The starting design was an antibody Fv directed at a DUF433 domain-containing protein. All structures and binding changes described here were computed, not measured.

Target: MKNQQLLERIVLNPKVLAGKPTIKGTRLSVEYILNLLGHGASFTEIIEEYEGLTSEDIQACILFASKSLSNTTFMPLLVENT

Starting design: VH: QVQLQESGPGLVKPSQTLSLTCSFSGFSPKKSRIGIGWIRQPSGKGLEWLAHINAFSIESYNPSLKSRLTISKDTSKNQVSLKITSVTAADTAVYFCAHVNIQKPYFDYWGQGTLVTVSS VL: DIQMTQSTSSLSASVGDRVTITCRASQSIGDNLNWYQQKPGKAVKLLIYYADELQSGVPSRFSGSGSGTDYTLTISSLQQEDFATYFCQQMDQYSSTFGQGTKLEIK

Co-folded model of the target and the binder:
């Protein structure tokens, strides 16, 4: 139930960033937020920079990515010859 | 009052590295979180985006020029630098720096530009 | 890689005319479209953002419209100070592309 409520924070609007998944009420894409986290930004740093953003918004981005990955089969990017 | 000023060498010889500096002021006390982009304009031609560096120091580059560009930020000096390696006459242009707000992606404040000529 | 096309490079008009400048994207960009004004010897100015939002301090005779791939900048009654070059731009968190520019000249 909490995960479903968090995912409702992510929207797809063709007018905003050409339909990239974004945080509702913003022009911040899920991809961009995950990129900040991947470069070592903390939740606190992101929330301080973007007024009105909450930790639940950032959690929603992570959950959206997790959900998206669960619908595909992945192999490691480093492929060994066997 | 927000102000941006470009500085550069004016004249650069072919094959050398062009170094540009954008000095900025008049932003809030959180100056370390200022995003800056670089745009150039050859004489009589349009605007070409080169690169920008965001509030989290993440760099983005024009794909056609990426191998020759390096953008960097010196927070202590309120400066952003751009380097362009292996210059040719095609790099002769007016170079602008501009403030970018990545949450609202646009360039809202621009410098006056600095002319760089690549000539033997 | 998104290409922005302003098919008209130069446009002649008289004071008082209604002027429309067009811009086309190579793929759908939604409302990620900005318009800029450039005059010789002056800093570039942002006019319109989000395709149709007017920047603070810009006269109300300027307006933007469009979505998807086709966008327009309109000047409802051209003034002497509006003779300039106008650029459209697409921009997201990672990249930006400008159109070639449209020079608006006095007739």
């Amino acid at each position: 139930m909490k995960n479903q409520q968090l995912l409702e924070r992510i929207v797809l609007n063709p007018k905003v960033l050409a339909g990239k998944p974004t945080i509702k009420g913003t022009r911040l894409s899920v991809e961009y937020i995950l990129n900040l986290l991947g470069h070592g930004a903390s939740f606190t740093e992101i929330i301080e920079e973007y007024e009105g953003l909450t930790s639940e918004d950032i959690q929603a981005c992570i959950l959206f990515a997790s959900k998206s990955l669960s619908n595909t089969t992945f192999m490691p990017l480093l492929v060994e010859n066997t | 009052q927000v102000q941006l000023q470009e500085s550069g060498p004016g004249l650069v010889k072919p094959s050398q590295t062009l170094s540009l500096t954008c000095s900025f002021s008049g932003f809030s006390p959180k100056k370390s979180r200022i995003g800056i982009g670089w745009i150039r304009q050859p004489s009589g031609k349009g605007l070409e985006w080169l690169a920008h560096i965001n509030a989290f120091s993440i760099e983005s580059y024009n794909p056609s020029l990426k191998s020759r560009l390096t953008i960097s930020k010196d927070t202590s000096k309120n400066q952003v630098s751009l380097k362009i390696t292996s210059v040719t006459a095609a790099d002769t242009a007016v170079y602008f720096c501009a403030h970018v707000n990545i949450q609202k992606p646009y360039f809202d404040y621009w410098g006056q530009g600095t002319l760089v000529t690549v000539s033997s | 890689d998104i290409q922005m096309t302003q098919s008209t490079s130069s446009l002649s008009a008289s004071v008082g005319d209604r002027v429309t400048i067009t811009c086309r994207a190579s793929q759908s960009i939604g409302d990620n479209l900005n318009w800029y004004q450039q005059k010789p010897g002056k800093a570039v100015k942002l006019l319109i953002y989000y395709a149709d939002e007017l920047q603070s301090g810009v006269p109300s005779r300027f307006s933007g419209s469009g979505s998807g791939t086709d966008y327009t900048l309109t000047i409802s009654s051209l003034q002497q100070e509006d003779f300039a070059t106008y650029f459209c731009q697409q921009m997201d968190q990672y990249s930006s592309t400008f159109g070639q520019g449209t020079k608006l000249e006095i007739k």

Numbering runs sequentially along each chain, and binder residues are marked heavy or light. Heavy F56 and I58 lay against the target's helices around L36, while heavy N54 and I102 and light Q93 and Y94 surrounded target Y32. Light D31, N32 and Y50 faced the target's loop residues K15, L17 and R27. Each variant was built on the best design so far, called the reference, and compared with it.

## Heavy I58Q

Heavy I58, in CDR-H2, rested against target L36 and H39. With glutamine there, the binder was predicted to bind about as strongly as the reference, which was retained. A hydrogen bond to target N35 replaced the nonpolar contacts, apparently an even trade.

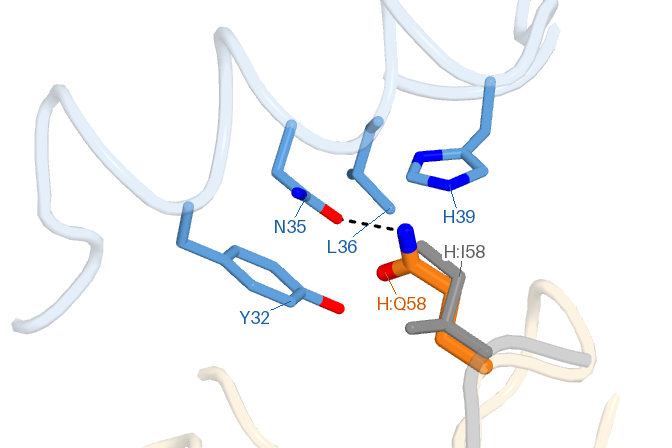
Heavy I58Q is shown with the old side chain gray, the new one orange, and target Y32, N35, L36 and H39 blue. Each close-up shows one of several predicted models, with close polar atoms joined by dashes; only those that persist from model to model count as bonds in the text.

## Light I29L

Light I29, in CDR-L1, only grazed target A18. Once it became leucine, binding was expected to stay roughly level, and the edit was not kept. Leucine made the same faint contact, suggesting that its different branching mattered little.

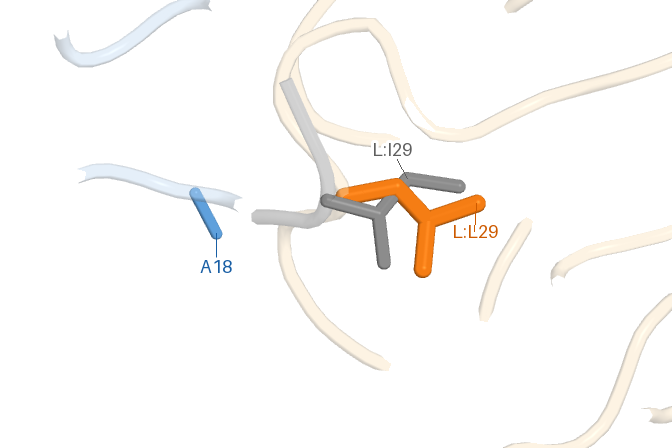
Light I29L is shown beside target A18.

## Light S28G

The neighboring light S28 also just brushed target A18. The glycine variant was modelled to associate about as readily as the reference and was set aside. The marginal contact survived without a side chain, so the serine hydroxyl probably contributed little.

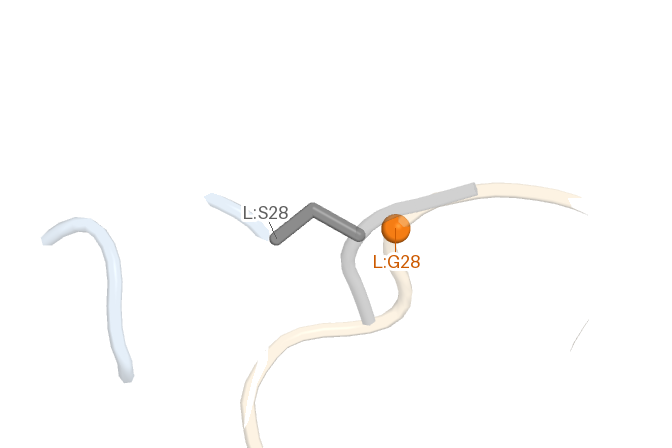
Light S28G is shown with no target residue near enough to draw.

## Heavy P29S

Heavy P29, in CDR-H1, had no consistent contact with the target. Under P29S, predicted affinity hardly moved, and proline stayed. Serine did not engage the target either, which likely explains the indifference.

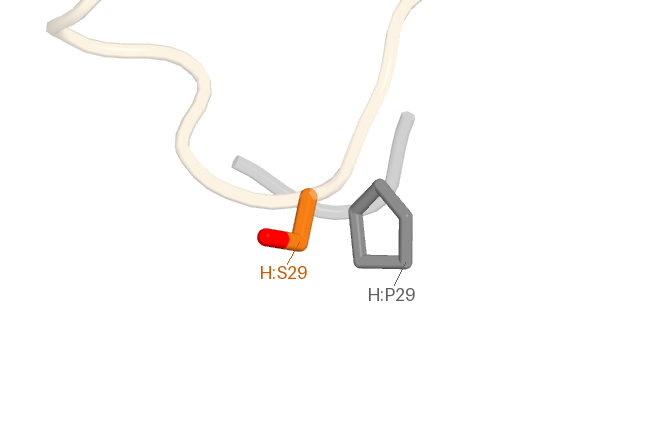
Heavy P29S appears without any nearby target residue.

## Heavy F56H

Heavy F56, in CDR-H2, nestled among target L36, A41, E45, I46, E49 and Y50. Introducing histidine sharply lowered predicted affinity, and the edit was rejected. The variant could not be placed reliably on the target, so its contacts are unknown. A smaller, more polar ring plausibly suits this largely nonpolar pocket poorly.

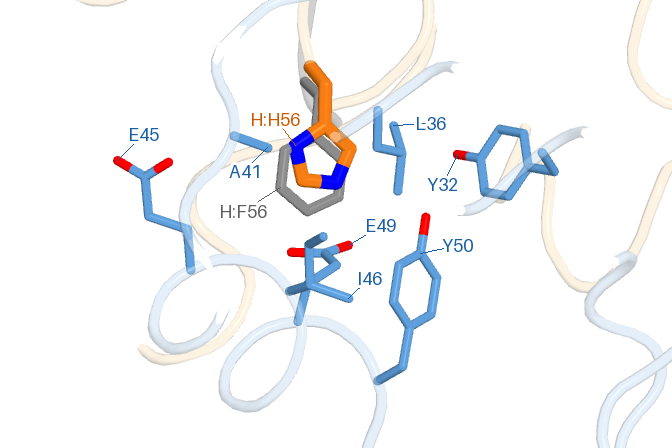
Heavy F56H is shown with target Y32, L36, A41, E45, I46, E49 and Y50.

## Heavy I102Y

Heavy I102, in CDR-H3, leaned on target Y32. With tyrosine, computed binding stayed about the same, and the reference stood. The ring reached both target Y32 and Y50, but heavy R33 lost its packing against target E49, as did light Y94 against target N35. Extra bulk brought no evident benefit.

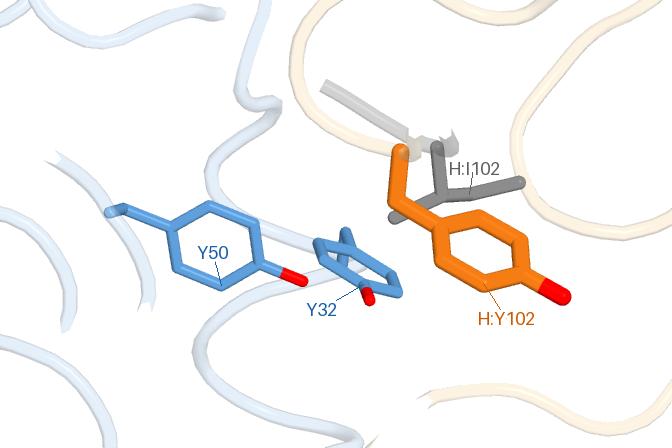
Heavy I102Y is shown with target Y32 and Y50.

## Light N32D

Light N32, in CDR-L1, touched target L17 and hydrogen-bonded to target R27. The aspartate variant was predicted to bind more strongly and became the reference.

Aspartate kept the contact with target L17, added a hydrogen bond to its backbone and formed a salt bridge with target R27. Heavy Q103 also gained a hydrogen bond to the backbone of target E51. The likeliest cause of the improvement was a negative charge placed beside arginine with almost no change in shape.

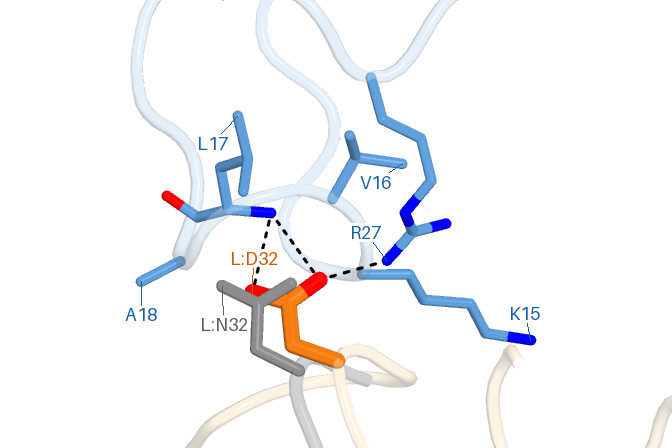
Light N32D is shown with target K15, V16, L17, A18 and R27.

## Light Y94I

Light Y94, in CDR-L3, lay against target Y32 and hydrogen-bonded to target N35. With isoleucine substituted, binding was expected to remain near the reference level, and tyrosine was retained. Isoleucine made no lasting contact, suggesting that those interactions were dispensable.

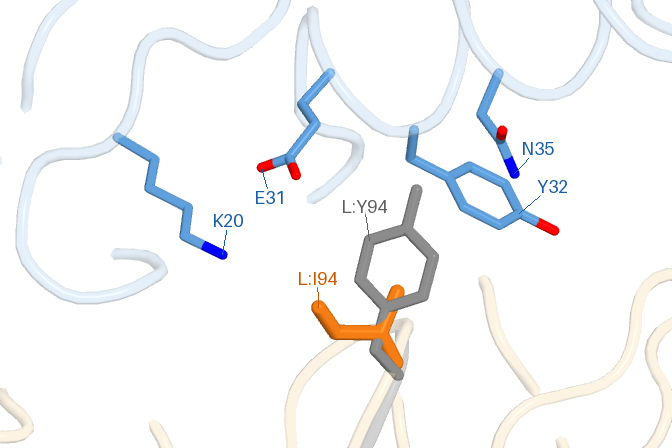
Light Y94I is shown with target K20, E31, Y32 and N35.

## Light D32V

Light D32 engaged both target L17 and R27. The valine variant was modelled to associate less readily and was discarded. Valine only skimmed target L17, with neither the hydrogen bond nor the salt bridge, consistent with this site favoring a carboxylate.

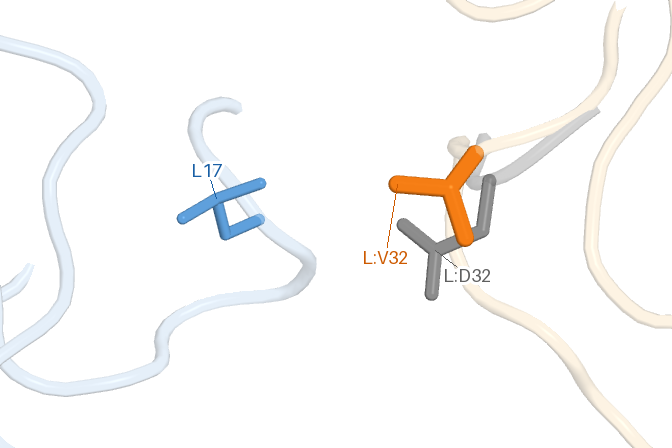
Light D32V is shown near target L17, with the old binder laid onto the new pose.

## Heavy Q103N

Heavy Q103, in CDR-H3, contacted target L28 and Y50 and hydrogen-bonded to the backbone of target E51. Under Q103N, predicted affinity moved downward, so glutamine stayed. Asparagine preserved the packing but bonded to the backbone of target R27 instead. Being one carbon shorter, it probably could not reach the original partner, and new contacts elsewhere did not compensate.

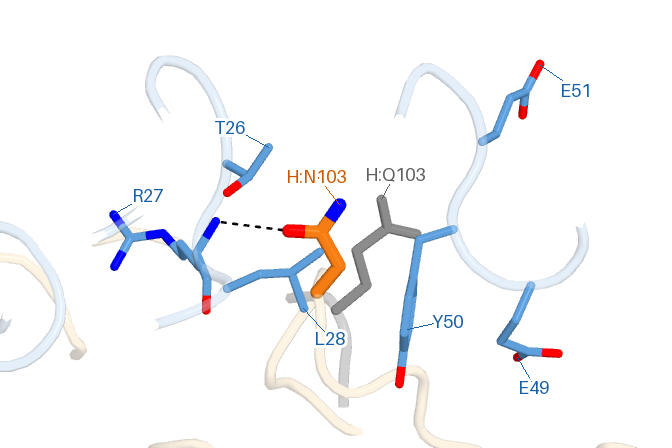
Heavy Q103N is shown with target T26, R27, L28, E49, Y50 and E51.

## Heavy A55P

Heavy A55, in CDR-H2, sat against target E49. Introducing proline raised predicted affinity, and this variant became the reference. Proline touched the same residue, while light Y94 lost its hydrogen bond to target N35, so the contacts do not explain the gain. Proline restricts backbone motion and may have steadied the loop carrying heavy F56.

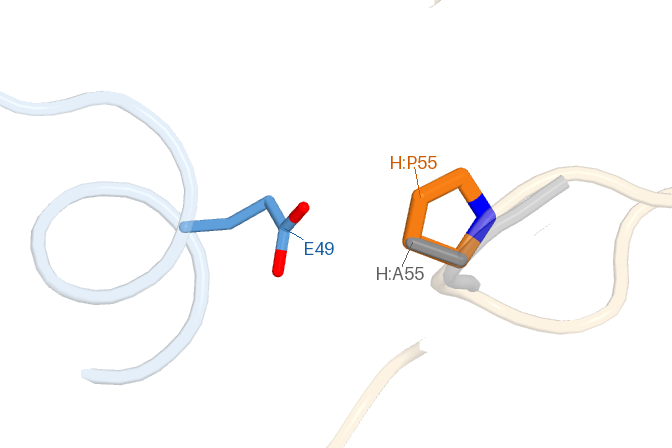
Heavy A55P is shown beside target E49.

## Light Y50F

Light Y50, in CDR-L2, lay alongside target R27. With phenylalanine, computed binding was essentially unchanged, and the edit was not adopted. The ring held the same contact, implying that the hydroxyl added little.

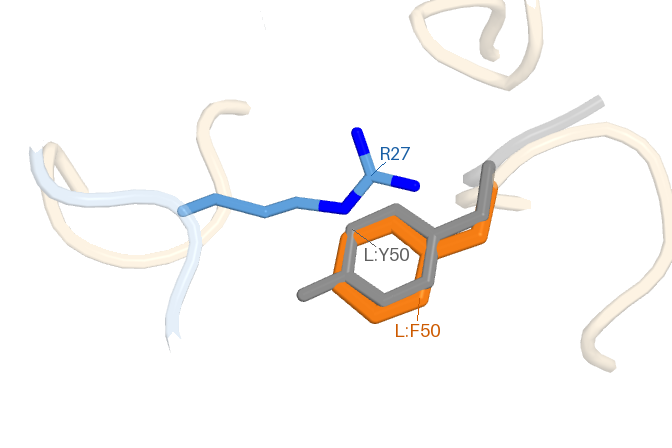
Light Y50F is shown beside target R27.

## Light D32N

This edit restored asparagine in place of light D32, which contacted target L17 and paired with target R27. The variant was predicted to bind far more weakly, so aspartate remained.

Asparagine kept both interactions with target L17, but the salt bridge to target R27 became a hydrogen bond. Gains elsewhere, including a salt bridge from light D92 to target K20, did not make up for it. Because the two side chains are so similar in shape, the comparison points to charge.

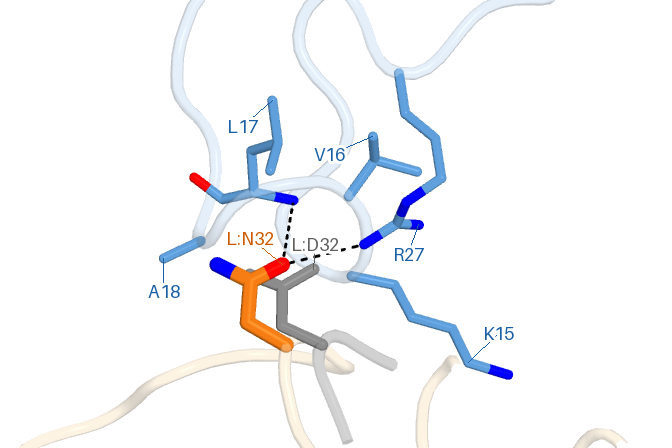
Light D32N is shown with target K15, V16, L17, A18 and R27.

## Light D31E

Light D31, in CDR-L1, rested on target K15, and their backbones shared a hydrogen bond. Once it was lengthened to glutamate, binding was expected to hold about level, and the reference stood. Glutamate kept those contacts and added a salt bridge to target R27, perhaps of little value because light D32 already paired with that arginine.

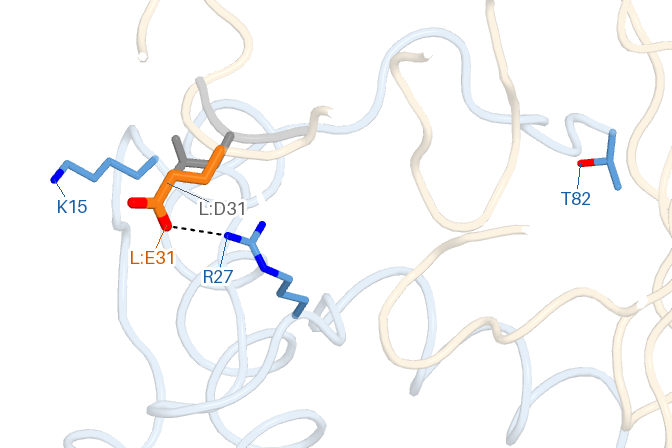
Light D31E is shown with target K15, R27 and T82.

## Light Q93P

Light Q93, in CDR-L3, hydrogen-bonded to the backbone of target R27 and touched target Y32. The proline variant was modelled to associate less readily and was dropped. Proline met target L17 and Y32 but cannot donate a hydrogen bond. Losing that bond, or constraining this loop, probably outweighed the added packing.

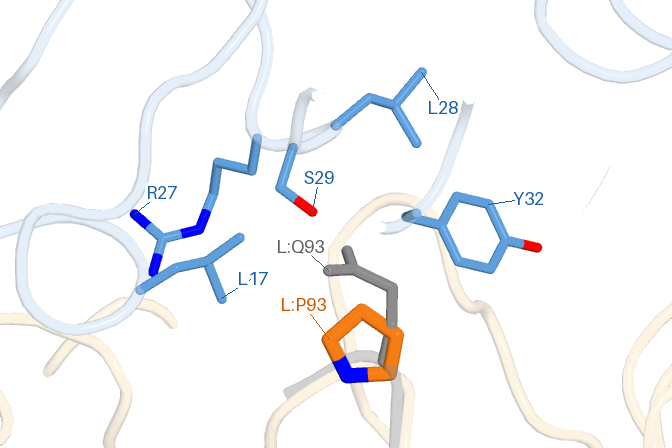
Light Q93P is shown with target L17, R27, L28, S29 and Y32.

## Heavy P105L

Heavy P105, in CDR-H3, made no persistent contact with the target. Under P105L, predicted affinity moved upward, and the variant became the reference. Leucine reached target L17 and R27, and light Q93 gained a hydrogen bond to target S29, although heavy I58 and Q103 each lost some packing. The longer nonpolar side chain likely filled unused space near the light D32 salt bridge.

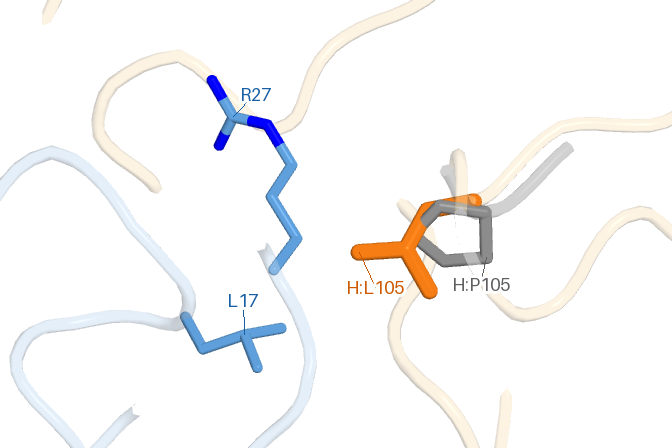
Heavy P105L is shown with target L17 and R27.

## Light Y50E

Light Y50 still lay against target R27. Introducing glutamate left predicted affinity about where it was, and tyrosine was kept. Glutamate preserved the contact and added a salt bridge to that arginine. As with light D31E, a further acidic partner seemed to offer little.

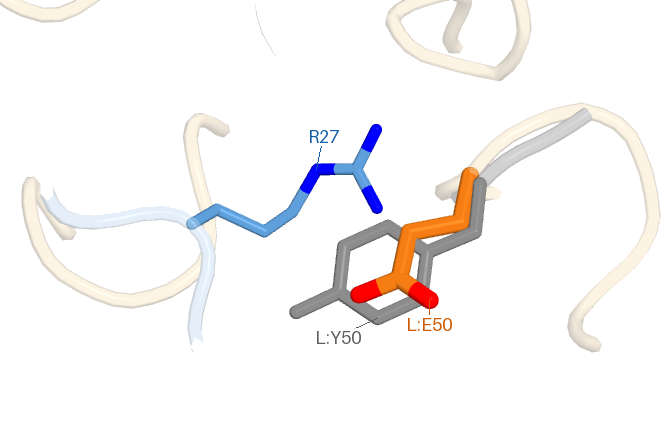
Light Y50E is shown beside target R27.

## What the predictions favor

The best design combined light N32D + heavy A55P + heavy P105L. It was predicted to bind far more strongly than the start, with a confidently modelled interface.

Final design: VH: QVQLQESGPGLVKPSQTLSLTCSFSGFSPKKSRIGIGWIRQPSGKGLEWLAHINPFSIESYNPSLKSRLTISKDTSKNQVSLKITSVTAADTAVYFCAHVNIQKLYFDYWGQGTLVTVSS VL: DIQMTQSTSSLSASVGDRVTITCRASQSIGDDLNWYQQKPGKAVKLLIYYADELQSGVPSRFSGSGSGTDYTLTISSLQQEDFATYFCQQMDQYSSTFGQGTKLEIK

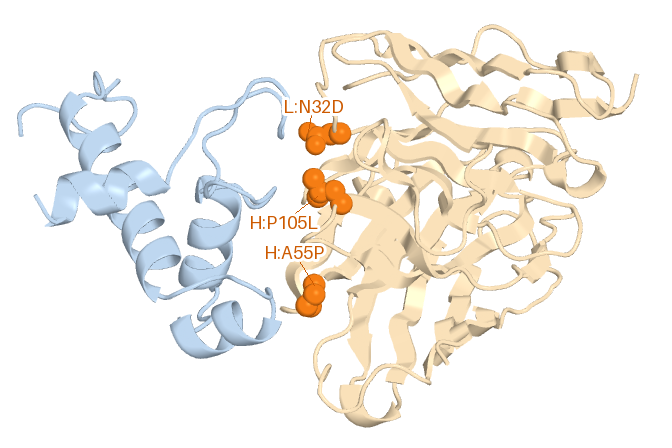
The whole final complex is shown with the target pale blue, the binder pale orange, and side chains that differ from the start as orange spheres.

Around target L17 and R27, the predictions favor aspartate at light 32 and a nonpolar side chain with leucine's reach at heavy 105. Against the target's helices, they favor phenylalanine at heavy 56, with proline beside it at heavy 55. Glutamines at heavy 103 and light 93 supply hydrogen bonds to the target's backbone and appear worth preserving.

They argue against removing the charge at light 32, placing histidine at heavy 56, shortening heavy 103 or putting proline at light 93. Heavy 29, 58 and 102 and light 28, 29, 31, 50 and 94 tolerated the substitutions tried without a predicted gain. Extra contacts alone were a poor guide: target R27 appears to reward a well-placed acid at light 32, with little expected from adding others around it.